# Substitutions in a nanobody against a Facklamia bacteriocin transport accessory protein

The target was a bacteriocin transport accessory protein from Facklamia. The site lay mainly on two helices near its N-terminus and the loop between them, with a neighboring strand and further loops completing the surface.

Target sequence: MTTENEFLQIAEASFQAVDAEQAQALLDKKAGDLIFVARETCPYCRKFIKRLAKTTEEHSIPVYFLHSQVDDPAQSEATQALRDRYDLKTVPSLIYQDQEGVHTVSDSSMKPEDILAFLNR

Starting nanobody (VHH): QVQLQESGGGLVQPGGSLRLSCAASGFSSKKPFLYWVRQAPEKGLEWVSTINWNNGDTYYKDSVKGRFTVSRDNAKNTLYLQMNSLKPEDAAQYYCATPGGVRRFTYYRGQGTQVTVSS

Computed backbone of the complex, before any changes:
Amino acid sequence: MTTENEFLQIAEASFQAVDAEQAQALLDKKAGDLIFVARETCPYCRKFIKRLAKTTEEHSIPVYFLHSQVDDPAQSEATQALRDRYDLKTVPSLIYQDQEGVHTVSDSSMKPEDILAFLNR
Amino acid sequence: QVQLQESGGGLVQPGGSLRLSCAASGFSSKKPFLYWVRQAPEKGLEWVSTINWNNGDTYYKDSVKGRFTVSRDNAKNTLYLQMNSLKPEDAAQYYCATPGGVRRFTYYRGQGTQVTVSS
């Protein structure tokens, strides 16, 4: 079972951390950049991160990590505003925006093929 | 080990231009984002721009789009911020930075360079 510390180690090693403002800039570019919204205190996030990291690394898909639970008030407010804007009610969530629009999913049970199908790979 | 050294700050009139430089080394190719951030007196750090060092993609805060351009010179390990049409609200200490951690997003930054905008 992935611990909270193991989650943070995987995120640090495998993903590019962003804050909400940077995440919004990624979405606004409409280039399909994949954002993973999660936190280590969520058991579903801890189970999912290993599958996500392995799948995306094997396919050379960069992942941008937006931490969903921060204790800095400004970062917390901005993160919640982004989540509300895109209706990301639960974690873990995946979101990207391309020329066809915004794509979201909040399903920690996704297998590698489901993840790739969501990304339209 | 990441090492960041900013330079090129100075005093400029409103509407003027300035180019900042950042000597940058030791960052990971798996985490290719380098940032420009700024801090005005008694304010928090404000993200200004990002460049992906690997592919050259750039991202900007809305308030600087069209006025600021971030670029890189891989041969010189140098990041640049070209600032045009400067406004009084752009006055700040400017830093180049890398991500500091994942638990709570922070910036690992150099010592910074001061940009002052006044008549």
């Amino acid at each position: 079972m992935t611990t909270e510390n193991e989650f943070l180690q995987i995120a640090e090693a495998s993903f590019q951390a962003v804050d909400a403002e940077q995440a919004q800039a990624l979405l606004d570019k409409k280039a399909g950049d994949l954002i993973f919204v999660a936190r280590e205190t969520c058991p579903y996030c801890r189970k999912f991160i290993k599958r996500l990291a392995k799948t995306t690394e094997e396919h050379s898909i960069p992942v941008y990590f937006l931490h969903s639970q921060v204790d800095d008030p400004a970062q917390s407010e901005a993160t919640q505003a982004l989540r509300d804007r895109y209706d990301l009610k639960t974690v873990p969530s995946l979101i990207y925006q391309d020329q066809e629009g915004v794509h979201t999913v909040s399903d920690s049970s996704m297998k590698p093929e489901d993840i790739l199908a969501f990304l339209n790979r | 080990q990441v090492q960041l050294q900013e330079s090129g700050g100075g005093l400029v009139q409103p509407g003027g231009s300035l180019r900042l430089s950042c000597a940058a080394s030791g960052f990971s190719s798996k985490k290719p984002f380098l940032y420009w951030v700024r801090q005005a007196p008694e304010k928090g750090l404000e993200w200004v721009s990002t460049i992906n060092w690997n592919n050259g993609d750039t991202y900007y805060k809305d308030s600087v789009k069209g006025r600021f351009t971030v670029s890189r010179d891989n041969a010189k390990n140098t990041l640049y911020l070209q600032m045009n049409s400067l406004k009084p609200e752009d006055a700040a200490q400017y830093y180049c930075a890398t991500p500091g951690g994942v638990r709570r997003f922070t910036y690992y930054r150099g010592q910074g360079t001061q940009v002052t905008v006044s008549s």

All structures and binding changes here were computed from models of the interface, not measured. Numbering is sequential along each chain rather than by an antibody scheme. Each round applied script-chosen substitutions to the current lead, meaning the best design up to that point.

## Round 1: Tyr107Ile

The binder's Tyr107, in CDR3, hydrogen-bonded to the target's Gln22. Applied to this binder, Tyr107Ile was predicted to be highly detrimental to binding. The variant could not be placed reliably on the target. Isoleucine has neither a ring nor a hydroxyl to reach the glutamine amide, which may explain the loss.

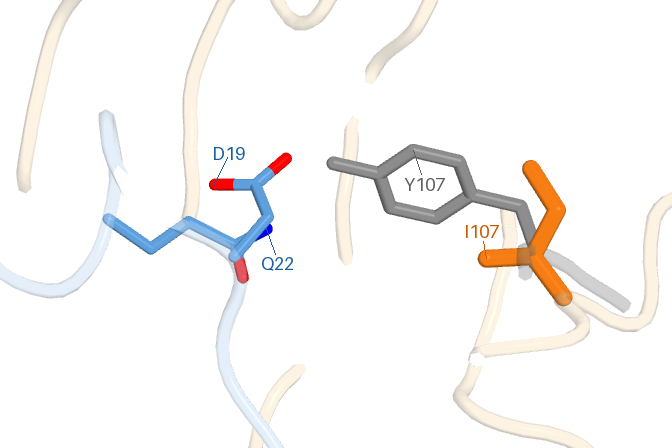
Tyr107Ile near target Asp19 and Gln22, with the old side chain in gray, the new one in orange and target residues in blue. These views use one predicted model apiece and draw its polar contacts as dashes; the text goes by what most predictions agree on, which may be fewer bonds.

## Round 2: Ser28Asp

Ser28, in the binder's CDR1, had no consistent contact with the target. In the Ser28Asp variant, predicted recognition was about equal to that of the current lead, and the substitution was not kept. Aspartate found no partner either, which probably explains why the added charge mattered little. Elsewhere, binder Tyr35 switched a hydrogen bond from target Gln16 to Gln22.

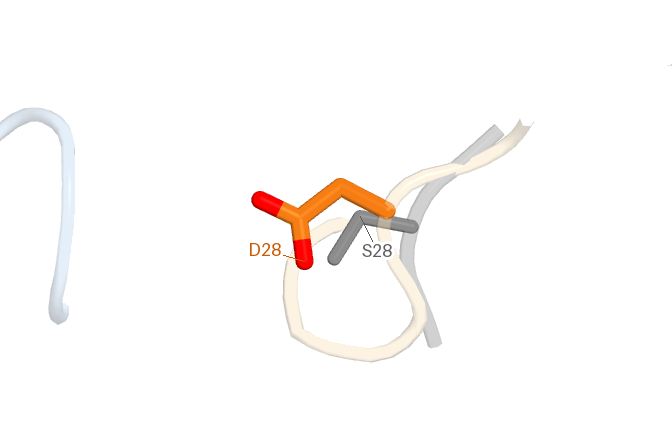
Ser28Asp, with no target residue close enough to draw.

## Round 3: Phe33Thr+Gly101Lys

The binder's Phe33 (CDR1) rested against target Gln16, Val18 and Tyr64, and its backbone hydrogen-bonded to Gln16. Binder Gly101 (CDR3) only grazed target Glu12 and Ala17. With Phe33Thr+Gly101Lys, the nanobody was predicted to bind much more loosely.

No dependable complex emerged. Threonine may have been too small and polar for that patch, or lysine too bulky for the loop, but the pairing left the cause open.

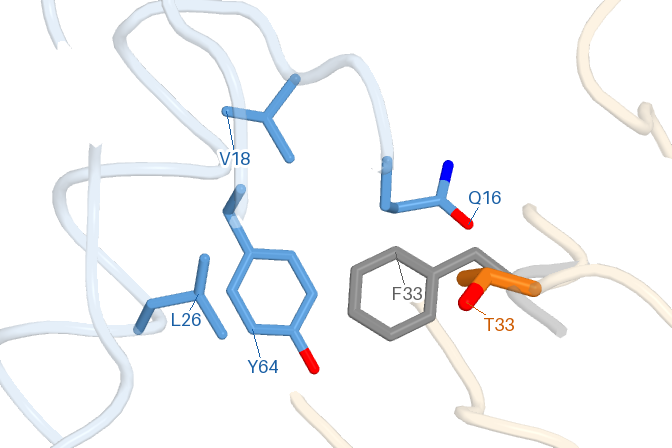
Phe33Thr, with the variant overlaid on the earlier design's pose, beside target Gln16, Val18, Leu26 and Tyr64.

## Round 4: Thr58Pro+Tyr107Phe

The backbone of binder Thr58 (CDR2) hydrogen-bonded to target Lys29, while binder Tyr107 bonded to target Gln22. Thr58Pro+Tyr107Phe worsened modelled binding sharply and left the binding geometry uncertain. Proline restricts the backbone and removes its amide hydrogen, and phenylalanine lacks tyrosine's hydroxyl. Either could have disrupted a polar contact.

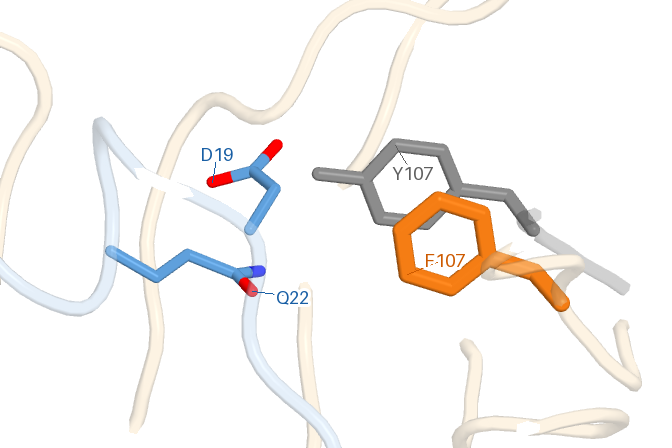
Tyr107Phe beside target Asp19 and Gln22.

## Round 5: Lys31Glu

Lys31, in the binder's CDR1, lay against target Glu12, forming a salt bridge with its side chain and a hydrogen bond to its backbone. Lys31Glu was predicted to be very harmful to binding, and no trustworthy pose was found. The reversal would put one carboxylate beside another and remove a hydrogen-bond donor, both plausible costs.

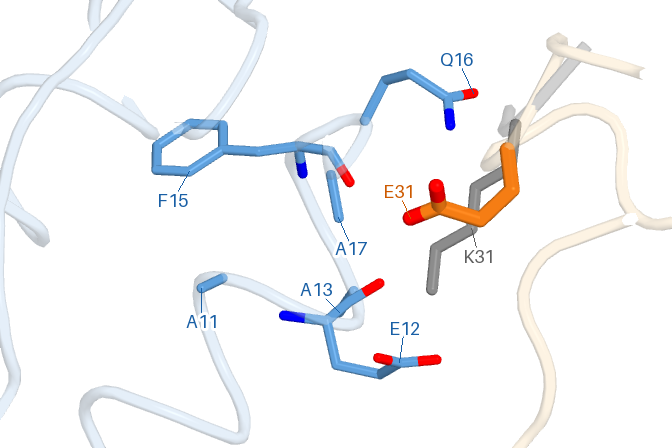
Lys31Glu, with the variant overlaid on the earlier design's pose, near target Glu12, Phe15 and Gln16.

## Round 6: Phe105Ser

The binder's Phe105 (CDR3) covered target Ala17, Val18, Asp19 and Gln22, and its backbone hydrogen-bonded to Gln75. In the Phe105Ser variant, computed recognition was far poorer than in the current lead. The nanobody had no well-defined placement, probably because a small polar side chain could not replace the ring's broad nonpolar surface.

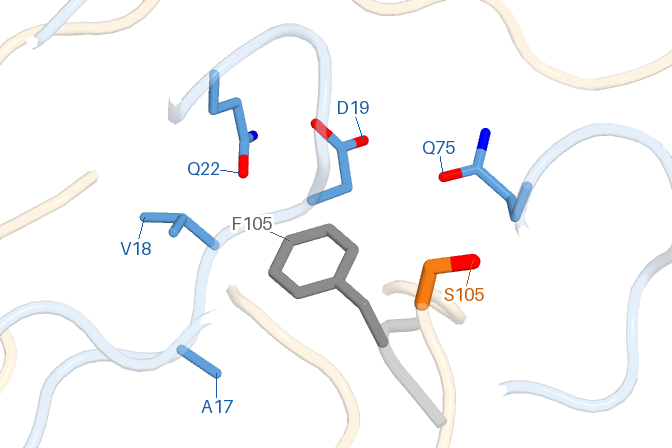
Phe105Ser among target Ala17, Val18, Asp19, Gln22 and Gln75.

## Round 7: Lys31Tyr+Trp53Tyr

Binder Lys31 engaged target Glu12, whereas binder Trp53 (CDR2) had no lasting target contact. With Lys31Tyr+Trp53Tyr, the nanobody was expected to bind much like the current lead, so the starting design stayed in place.

Tyr31 hydrogen-bonded to the backbones of target Ser14 and Val63 and lay across Ser14 to Gln16 and Pro62 to Tyr64. Tyr53 remained unengaged. Binder Phe33 and Tyr35 lost their contacts with target Gln16, while binder Pro99 gained one. Gains and losses may have balanced, and a positive charge at position 31 appeared dispensable.

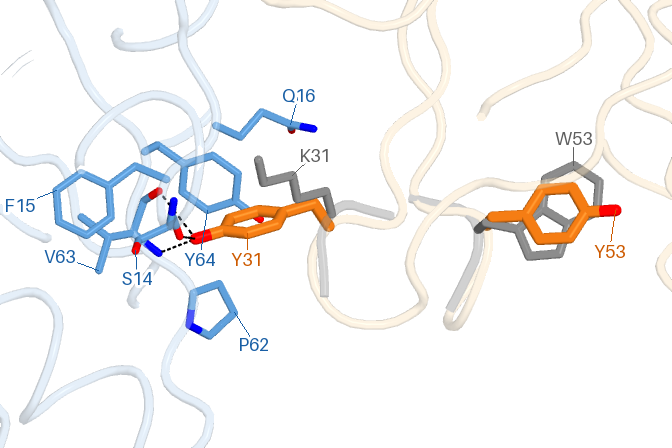
Lys31Tyr+Trp53Tyr, with the old binder overlaid on the new pose, near target Ser14 to Gln16 and Pro62 to Tyr64.

## Round 8: Val102Tyr

Val102, in the binder's CDR3, touched target Leu8, Ala11, Glu12 and Phe65. Val102Tyr improved predicted binding, and the variant became the current lead.

Tyrosine gave up Leu8 but kept the other neighbors and reached target Phe15 and Ala17, touching both and hydrogen-bonding to their backbones. The likely advantage was a ring that filled more space while delivering a hydroxyl to the loop's main chain. The gain came although binder Lys31 lost its salt bridge to target Glu12.

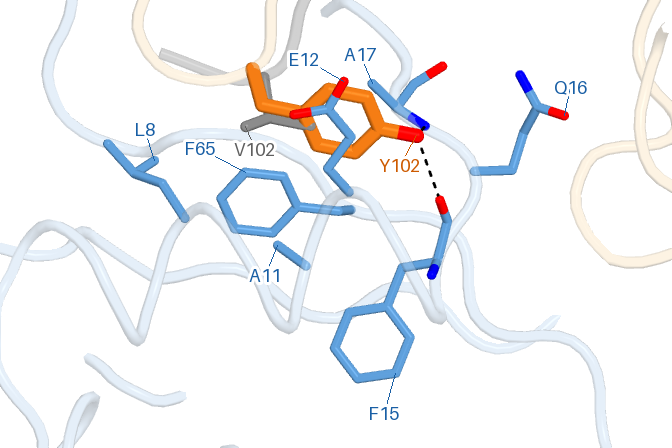
Val102Tyr among target Leu8, Ala11, Glu12, Phe15, Ala17 and Phe65.

## Round 9: Tyr107Ser

Serine replaced binder Tyr107, the hydrogen-bond partner of target Gln22. Applied to the current lead, Tyr107Ser was predicted to be strongly detrimental. The model could not settle on a complex. Serine carries its hydroxyl much closer to the backbone, so this result and the isoleucine one suggested that tyrosine's reach or ring mattered.

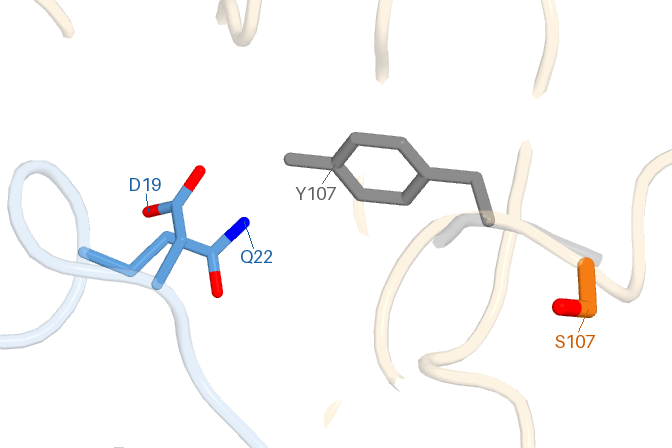
Tyr107Ser, with the variant overlaid on the earlier design's pose, beside target Asp19 and Gln22.

## Round 10: Phe105Tyr

This substitution added a hydroxyl to binder Phe105, which lay over target Ala17, Val18, Asp19 and Gln22. In the Phe105Tyr variant, predicted recognition fell far below that of the current lead. There was no reliable structure to show why. The hydroxyl may have been crowded or buried without a partner; with serine also disfavored, the site seemed to need a closely fitting nonpolar group.

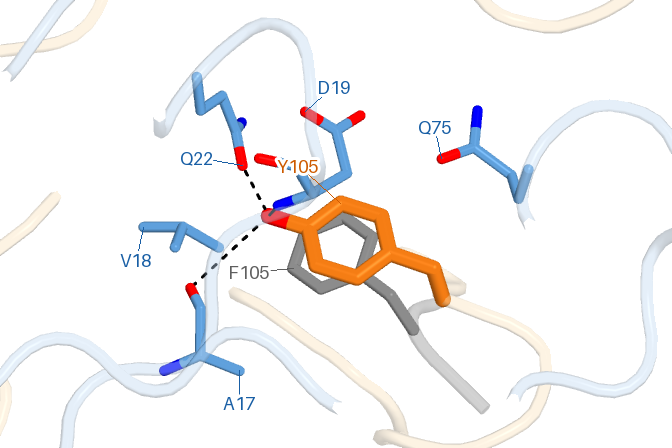
Phe105Tyr among target Ala17, Val18, Asp19, Gln22 and Gln75.

## Round 11: Tyr102Arg

Binder Tyr102 sat against target Ala11, Glu12 and Phe65 and bonded to the backbones of Phe15 and Ala17. With Tyr102Arg, binding was predicted to be far looser, and the pose became uncertain. Despite the nearby glutamate, a flexible charged side chain probably suited this largely nonpolar spot less well than valine or tyrosine.

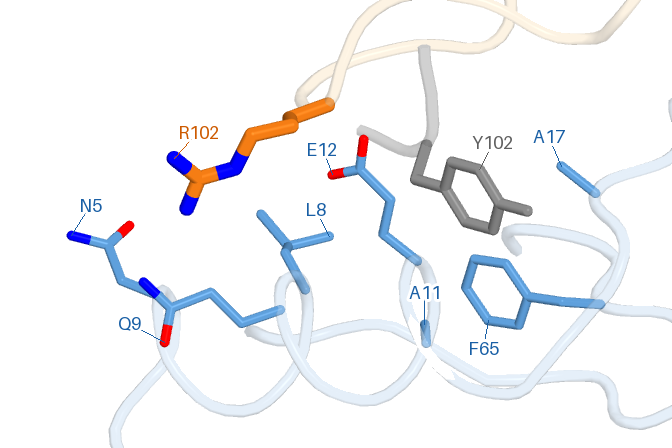
Tyr102Arg, with the variant overlaid on the earlier design's pose, near target Leu8, Ala11, Glu12, Ala17 and Phe65.

## Round 12: Lys31Gly

In the current lead, binder Lys31 still touched target Glu12 and hydrogen-bonded to its backbone. Lys31Gly greatly worsened computed binding, with no convincing placement on the target. Glycine removes the side chain and may also loosen CDR1. Taken with the glutamate and tyrosine variants, this suggested a need for a long side chain able to donate a hydrogen bond.

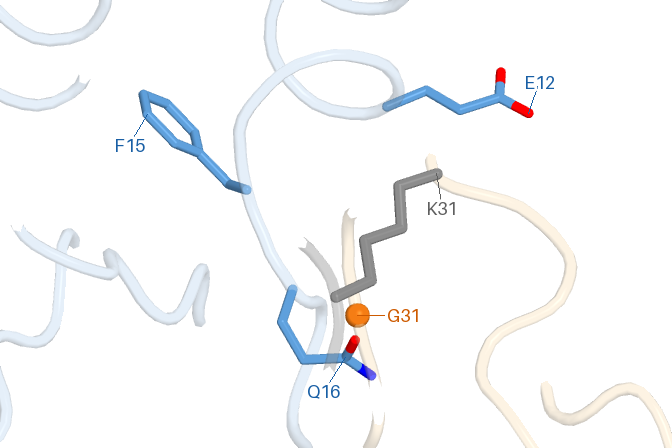
Lys31Gly beside target Glu12, Phe15 and Gln16.

## Round 13: Arg103Tyr

The binder's Arg103 (CDR3) leaned on target Leu8, formed a salt bridge with Glu40 and hydrogen-bonded through its backbone to His67. Arg103Tyr was predicted to be severely detrimental to binding.

Tyrosine retained the Leu8 and His67 contacts but not the salt bridge. Binder Phe105 also lost its hold on target Gln22 and Gln75. The charge pair may therefore have helped position the neighboring stretch of CDR3.

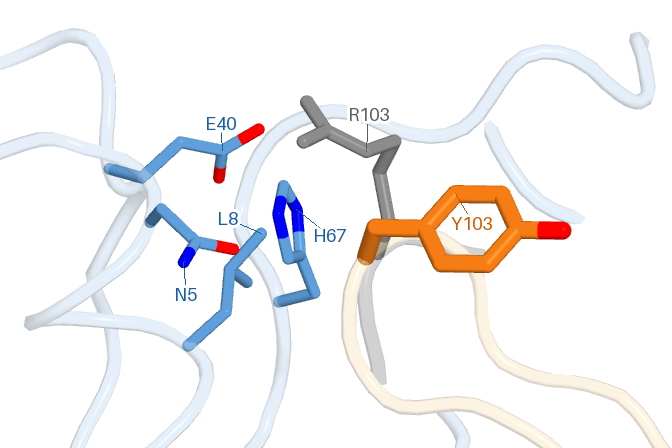
Arg103Tyr among target Asn5, Leu8, Glu40 and His67.

## Round 14: Phe33Leu

Binder Phe33 now contacted target Gln16, Val18, Leu26 and Tyr64, with its backbone bonded to Gln16. In the Phe33Leu variant, predicted recognition improved, making it the current lead.

Leucine kept the Gln16 and Tyr64 interactions and exchanged Val18 and Leu26 for Gln22. Nearby, binder Lys30 reached target Ser14, and binder Lys31 touched target Gln16 and regained its Glu12 salt bridge. A smaller hydrophobic residue may have let CDR1 seat better, outweighing contacts lost between binder Tyr102 and target Phe15, and between binder Tyr35 and target Gln22.

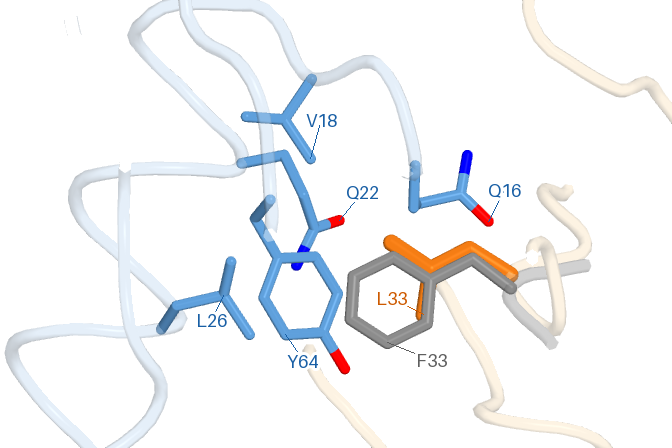
Phe33Leu among target Gln16, Val18, Gln22, Leu26 and Tyr64.

## Round 15: Gly101Ser+Arg104Ser

In the binder's CDR3, Gly101 had no persistent target contact, and Arg104 rested against target Asp71. With Gly101Ser+Arg104Ser, the nanobody was predicted to bind much more tightly, and both substitutions were carried forward.

Ser101 had no regular partner, and Ser104 only brushed target Val70, Asp71 and Asp72, so their own contacts did not explain the gain. Binder Tyr102, however, now touched target Gln16 and hydrogen-bonded to the backbones of Phe15 and Ala17, while binder Lys31 lost its packing and salt bridge with target Glu12. The serines may have favored a loop shape that seated Tyr102 better, but neither was tested alone.

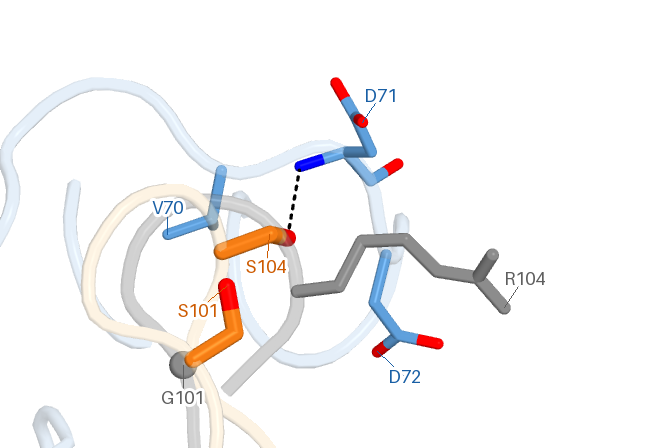
Gly101Ser+Arg104Ser, with target Val70, Asp71 and Asp72.

## Round 16: Tyr102Phe+Arg103Tyr

Binder Tyr102 bonded to the target backbone at Phe15 and Ala17, and binder Arg103 engaged target Leu8, Glu40 and His67. Tyr102Phe+Arg103Tyr made modelled binding far worse.

Phe102 kept most of the packing but lost the hydrogen bonds, and Tyr103 retained only Leu8. The missing polar contacts were the likely cause. Since Arg103Tyr alone had already been very costly, the hydroxyl's share remained unknown.

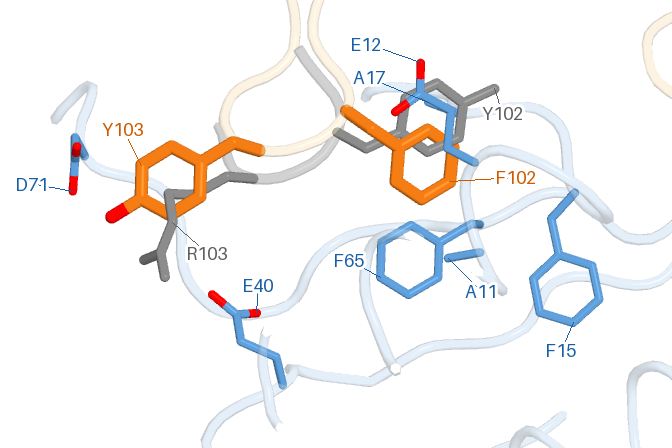
Tyr102Phe+Arg103Tyr near target Glu12, Phe15, Ala17, Glu40 and Phe65.

## Round 17: Leu33Trp

Binder Leu33 sat against target Gln16, Gln22 and Tyr64. Applied to the current lead, Leu33Trp was predicted to be highly detrimental to binding.

Tryptophan kept those contacts and added target Val18 and Leu26, and binder Tyr35 gained hydrogen bonds. However, binder Thr50 lost its hydrogen bond and packing with target Gln22, and binder Lys31 came away from target Gln16. The contacts alone did not account for so large a drop, though the bulky indole may have displaced its neighbors.

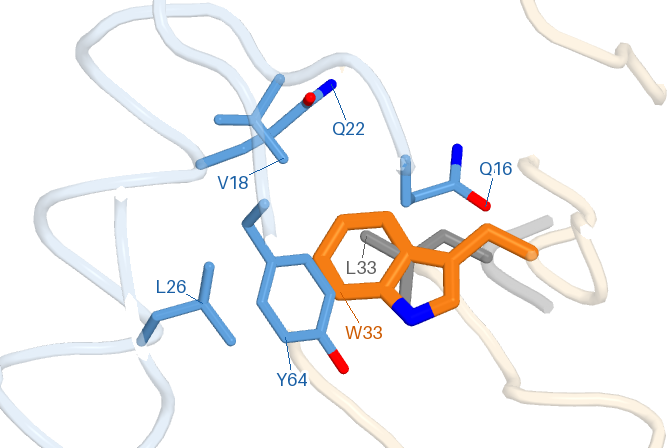
Leu33Trp among target Gln16, Val18, Gln22, Leu26 and Tyr64.

## The resulting design

The best design was the lead from round 15, carrying Phe33Leu+Gly101Ser+Val102Tyr+Arg104Ser. It was predicted to bind far better than the starting nanobody, and its interface was modelled with confidence.

Final sequence: QVQLQESGGGLVQPGGSLRLSCAASGFSSKKPLLYWVRQAPEKGLEWVSTINWNNGDTYYKDSVKGRFTVSRDNAKNTLYLQMNSLKPEDAAQYYCATPGSYRSFTYYRGQGTQVTVSS

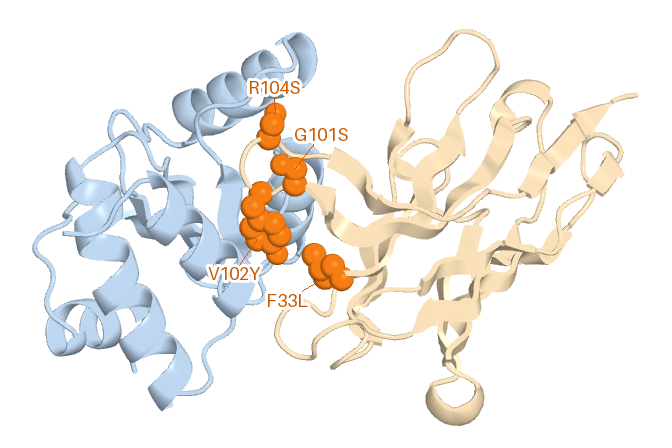
The whole final complex, with the target in pale blue, the binder in pale orange and side chains that differ from the start as orange spheres.

## What this target wants from a binder

The predictions favored a CDR3 fitted around the target's Phe15 to Asp19 loop. Binder position 102 did best with tyrosine, which combined packing with hydrogen bonds to the target backbone. Position 103 favored arginine opposite target Glu40, position 105 phenylalanine over target Ala17 to Asp19, and position 107 tyrosine, although its bond to target Gln22 was not among the final contacts. Serines at binder positions 101 and 104 were favored as a pair.

In CDR1, the predictions preferred a medium-sized hydrophobic residue at 33 and a long hydrogen-bond donor at 31. The final model also drew on binder Thr50 against target Gln22, binder Asp57 to Tyr59 around target Lys29, and binder Lys61 against target Glu21, though none of these was varied alone.

The predictions argued against glutamate or glycine at binder position 31, tryptophan at 33, arginine at 102, tyrosine at 103, serine or tyrosine at 105, and isoleucine or serine at 107.